Engineer: A phenylalanine sits in a loop of our target, an IS110 family transposase from Lachnospiraceae, near a helix rich in charged residues. We start from an antibody Fv.

Target sequence: MIIVGIDVAKDKHDCFITNTDGEVLFKSFSFTNKLDGFDELYQKIESVMEDSSKVKVGLEATGHYSYNLLGYLLDKGLPTYVINPLHTNLYRKSL

Starting design: VH: EVQLVESGGGLVQPGGSLRLSCAASGFTSSALYMNWVRQAPGKGLEWVSYIKVPNGKIYYADSVKGRFTISRDNAKNSLYLQMNSLRAEDTAVYYCARSDIDSSYALNLKHWGQGTLVTVSS VL: DIQLTQSPSSLSASVGDRVTITCQASQDVHSFLNWYQQKPGKAPKLLIYDATDLQTGVPSRFSGSGSGTDFTFTISSLQPEDIATYYCQQLLVNTPWTFGGGTKVEIK

Analyst: That is F26. Numbering runs sequentially along each chain; binder residues carry VH or VL, and the rest belong to the target. Every structure and outcome here is computed, with no experiment behind it.

Engineer: The first variant pairs VH A106->P with VL S31->D. The CDR-H3 alanine rests on F26 and bonds backbone to backbone with L25; the CDR-L1 serine hydrogen-bonds to K44.

Analyst: The pair is predicted to weaken binding. Proline touches F26 and V48, but the L25 bond disappears, as do neighboring backbone bonds to V24 and L25. Proline lacks an amide hydrogen, and the aspartate lands near the like-charged E40, so either could be responsible.

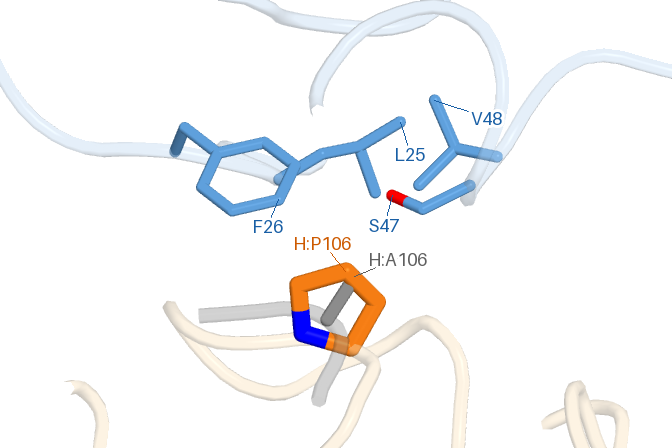
VH A106->P near L25, F26 and V48, with the old side chain gray, the new one orange and target residues blue. Only one of the repeated predictions is pictured each time, with dashes for its possible hydrogen bonds; the text goes by what most predictions agree on, which may be fewer bonds.

Engineer: What about VH S30->R with VL H30->Y? The CDR-H1 serine has no steady contact, and the CDR-L1 histidine lies against D39.

Analyst: This variant outperforms the start in silico and becomes the best design so far. Arginine forms salt bridges with D21 and E23, while tyrosine covers D39, E40 and Q43. Charge pairing and broader packing may both contribute.

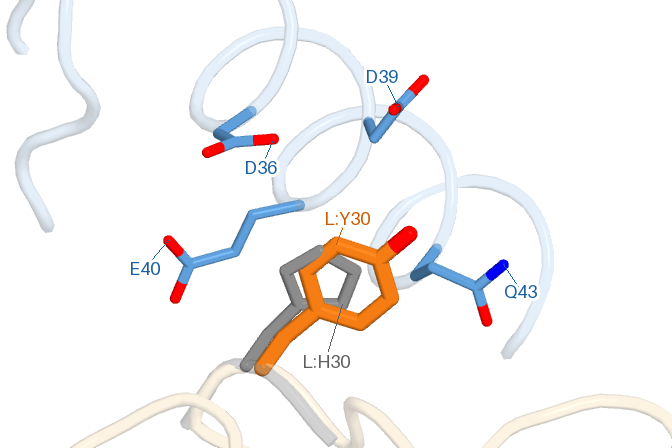
VL H30->Y beside D39, E40 and Q43.

Engineer: Building on that, VH A106->R? The alanine has its L25 backbone bond and nestles against L25 and F26.

Analyst: It is computed to be strongly unfavorable. Arginine touches L25 and bonds to the V48 backbone, but the pose shifts, and VH R30 trades D21 and E23 for E50. The long, charged side chain probably cannot fit the original arrangement.

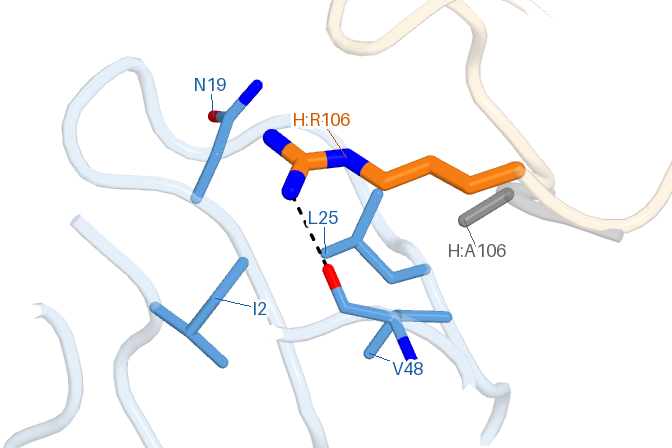
VH A106->R near L25 and V48, with the old binder laid onto the new pose.

Engineer: And VH P54->L in CDR-H2, where proline leans on E50?

Analyst: Predicted binding is essentially unchanged, so proline stays. Leucine only grazes V48 and E50, suggesting that this packing matters little.

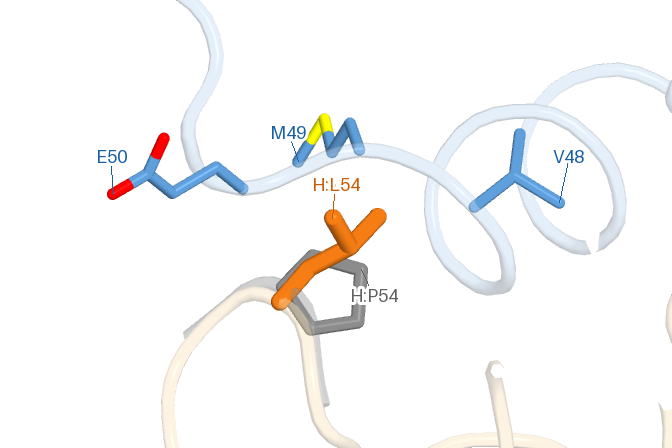
VH P54->L beside V48, M49 and E50.

Engineer: Take VH Y33->F with VH S104->T. The CDR-H1 tyrosine contacts S47 and hydrogen-bonds to its backbone. The CDR-H3 serine touches K27 and makes backbone bonds with V24 and K27.

Analyst: Together they underperform by a wide margin in silico. Phenylalanine still meets S47 but has no hydroxyl for the bond. Threonine keeps the backbone bonds, though not the K27 packing. The missing hydroxyl is a plausible cause, but neither mutation is tested alone.

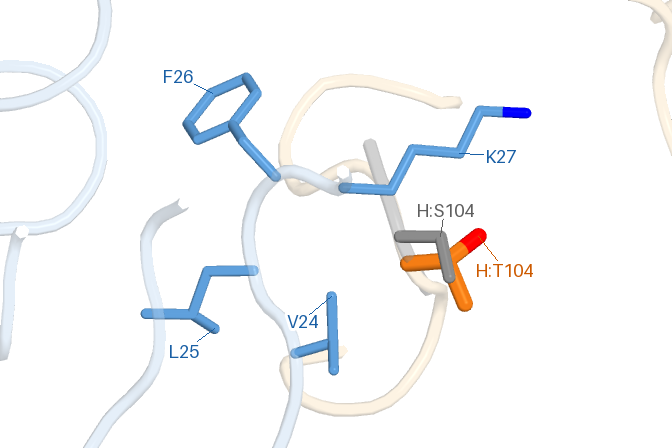
VH S104->T alongside V24 through K27.

Engineer: How about VH I101->L with VH S104->Y? The CDR-H3 isoleucine lies against E23 and L25, and the serine pairs with V24 and K27.

Analyst: The prediction is weaker binding. Leucine keeps the same partners, but tyrosine merely skims the loop, without the backbone bonds, and VH Y105 loses its bond to L25. Either mutation might disturb how the loops line up.

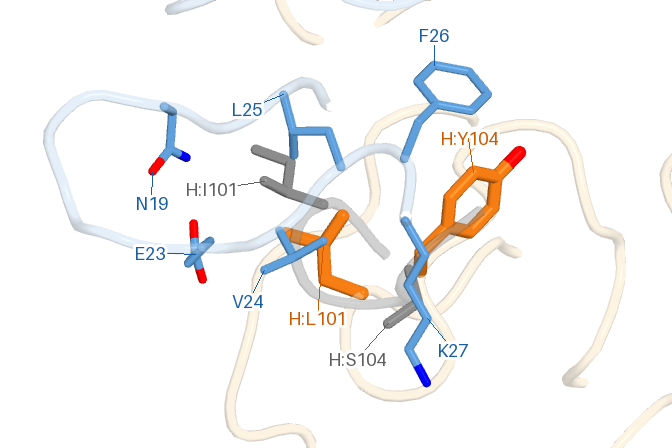
VH S104->Y and VH I101->L around E23 through K27.

Engineer: Suppose we combine VH S104->L and VH A106->W, replacing the small residues that bond to V24, K27 and L25.

Analyst: That is computed to be highly unfavorable, and no reliable pose emerges. Crowding by tryptophan would fit the other losses at VH 106, but leucine may share the blame.

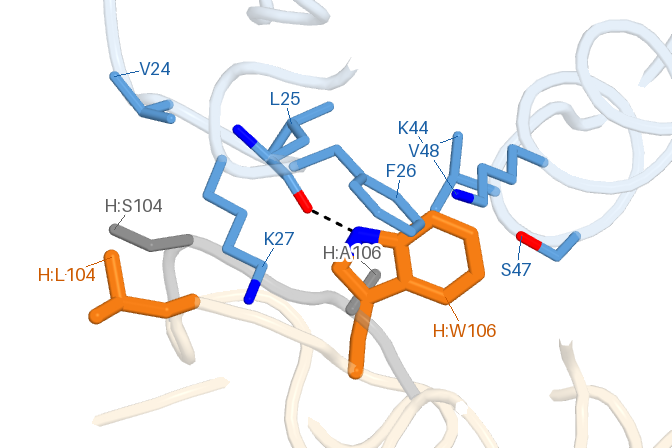
VH A106->W and VH S104->L near V24 through K27 and V48.

Engineer: What does VH S104->K do alone, given the serine's hold on V24 and K27?

Analyst: It performs about equally in silico, and serine is retained. Lysine preserves the backbone bonds and lies along V24 and K27. Length is evidently tolerable here, perhaps provided the backbone stays paired.

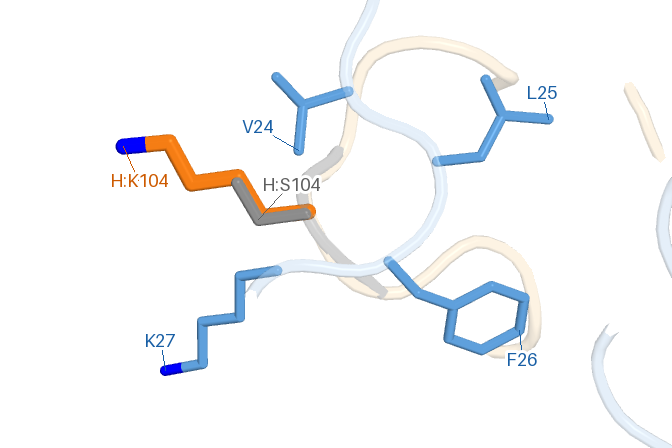
VH S104->K alongside V24 through K27.

Engineer: Then VL Y30->S, at the ring covering D39, E40 and Q43?

Analyst: This mutation is predicted to weaken binding. Serine scarcely reaches E40 and Q43, and VH contacts with V48 and E23 also fall away. The ring's broad face likely helps seat the Fv against the helix.

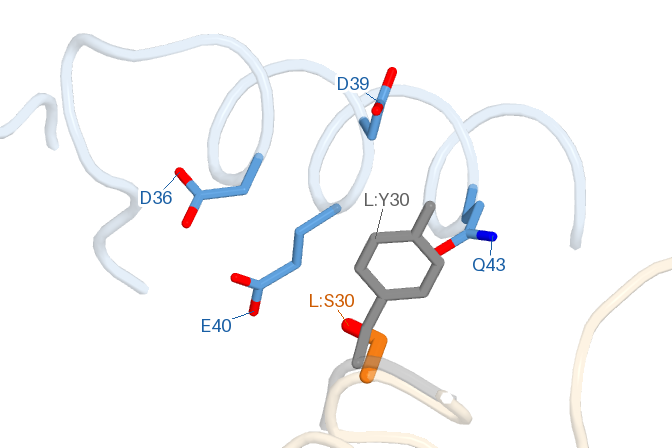
VL Y30->S beside D39, E40 and Q43.

Engineer: And VH I101->L by itself, where isoleucine touches E23 and L25?

Analyst: It underperforms in silico. Leucine meets the same residues, yet VH D102 loses touch with E23, and VH S104 stops packing against K27. Isoleucine's branching near the backbone may help shape CDR-H3. This mutation could also account for the earlier loss alongside VH S104->Y.

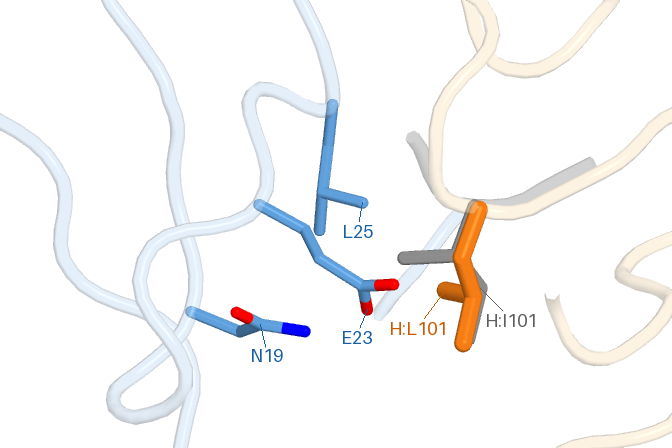
VH I101->L near N19, E23 and L25.

Engineer: Consider VH L107->I in CDR-H3. The leucine rests against S47.

Analyst: The change is predicted to strengthen binding, making this the best design so far. Isoleucine only brushes F26 and S47, and VH A106 loses its F26 contact, so local contacts don't explain the gain. It may come from the light chain settling closer: VL F32 now meets E40, VL L92 meets Q43, and a backbone hydrogen bond joins VL V93 to Q43.

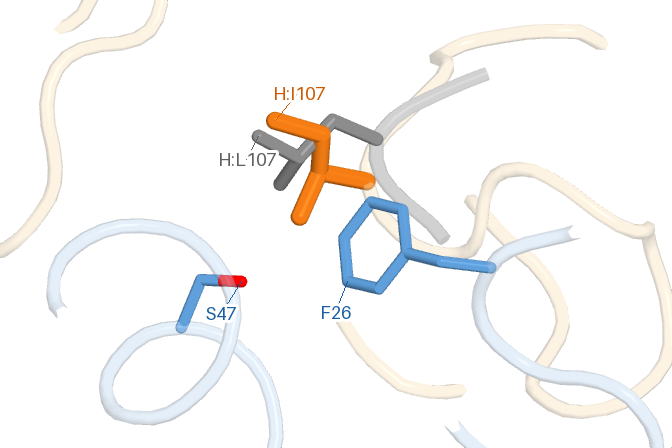
VH L107->I beside F26 and S47.

Engineer: From there, VH Y33->I with VL D53->W? The tyrosine bonds to the S47 backbone, while the CDR-L2 aspartate has no lasting contact.

Analyst: Predicted binding weakens sharply, leaving no dependable pose to inspect. Losing the tyrosine hydroxyl is again a candidate, though the bulky tryptophan could also be responsible.

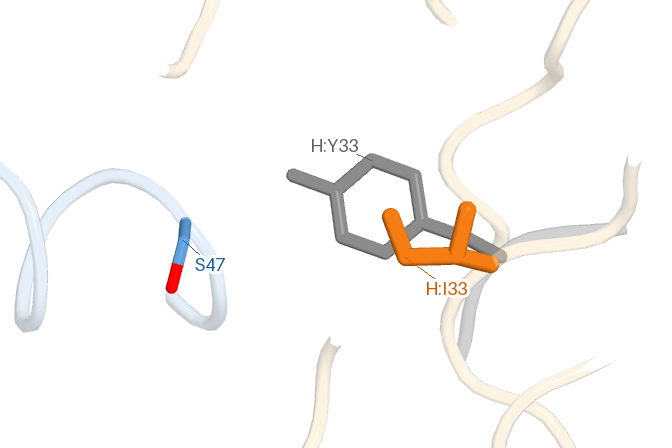
VH Y33->I near S47.

Engineer: What of VH S29->Y with VH S103->N? The CDR-H1 serine hardly reaches E23; the CDR-H3 serine bonds backbone to backbone with V24.

Analyst: The combination is computed to be unfavorable. Neither new residue holds a steady contact, and VH D102 loses its E23 contact and V24 bond. Disturbed pairing at V24 may be the cost, though I can't assign it to either mutation.

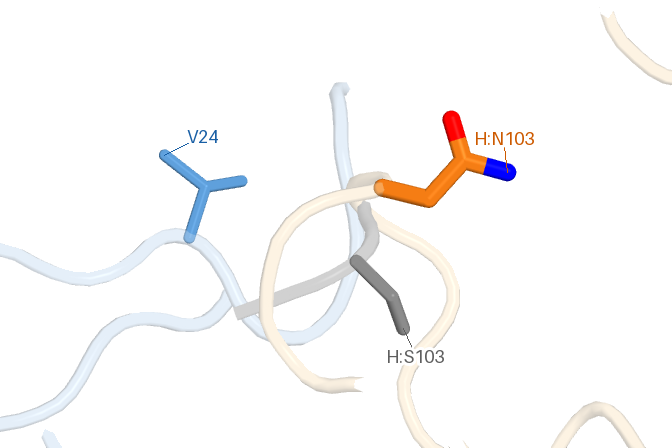
VH S103->N near V24.

Engineer: Now VH S103->T with VL Y30->R, changing that V24 partner and the ring over D39, E40 and Q43.

Analyst: In silico it underperforms severely and yields no trustworthy pose. Arginine might seem suited to the acidic helix, but it sacrifices the ring, and threonine's extra methyl could strain the loop. The effects can't be separated.

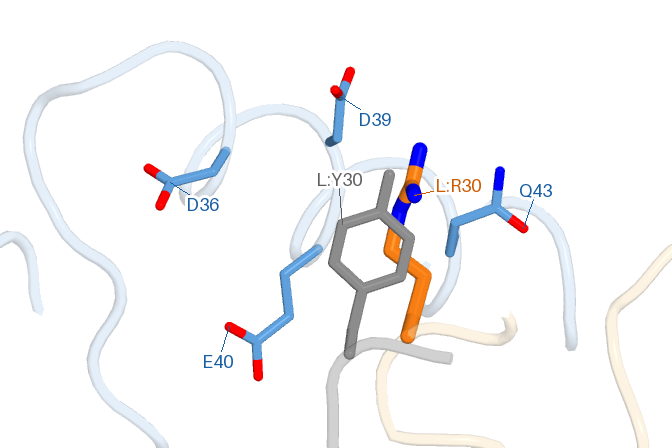
VL Y30->R near D36, D39, E40 and Q43.

Engineer: How does VH Y105->F with VH I107->Y fare? The tyrosine bonds to the L25 backbone and contacts F26 and K44; the isoleucine lightly touches F26 and S47.

Analyst: They are predicted to weaken binding greatly. Phenylalanine keeps those contacts, and the new tyrosine packs against F26 and S47 and bonds to the Q43 backbone. However, VH A106 loses its bond to L25, and VH D102 its bond to V24. The added ring may displace CDR-H3, although the hydroxyl removed from VH Y105 could matter too.

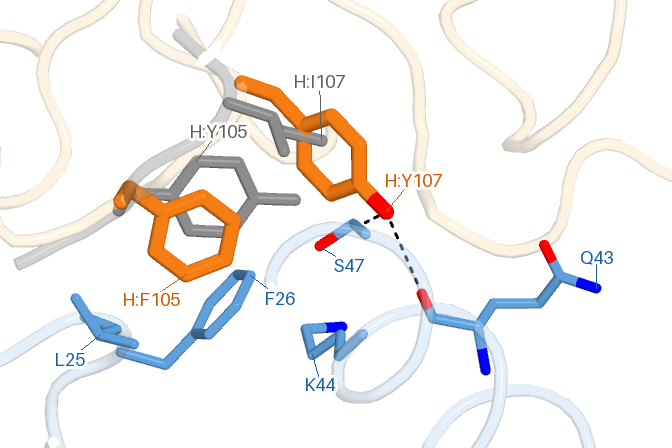
VH Y105->F and VH I107->Y around L25, F26, Q43, K44 and S47.

Engineer: Which design is best overall?

Analyst: The one carrying VH S30->R, VL H30->Y and VH L107->I. It far outperforms the start in silico, with a confidently predicted interface.

Final design: VH: EVQLVESGGGLVQPGGSLRLSCAASGFTSRALYMNWVRQAPGKGLEWVSYIKVPNGKIYYADSVKGRFTISRDNAKNSLYLQMNSLRAEDTAVYYCARSDIDSSYAINLKHWGQGTLVTVSS VL: DIQLTQSPSSLSASVGDRVTITCQASQDVYSFLNWYQQKPGKAPKLLIYDATDLQTGVPSRFSGSGSGTDFTFTISSLQPEDIATYYCQQLLVNTPWTFGGGTKVEIK

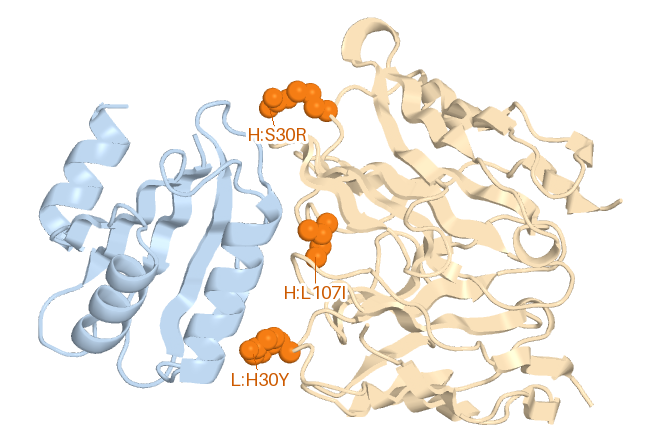
The final complex, with the target pale blue, the binder pale orange and side chains that differ from the start as orange spheres.

Engineer: So what does this target want from a binder?

Analyst: The predictions favor backbone pairing between VH 103 to 106 and the target's V24 to K27 loop, with a small alanine at VH 106 and isoleucine rather than leucine at VH 101 and 107. Along the helix, they favor an aromatic ring at VL 30 over D39, E40 and Q43, with VL D50 bridging to K44. A positive VH 30 facing D21 and E23, and a VH Y33 hydroxyl reaching the S47 backbone, also look useful, though neither is isolated. VH 54 and 104 allow some variation. The predictions argue against bulk at VH 106, shrinking VL 30, and gaining side-chain contacts at the expense of backbone pairing.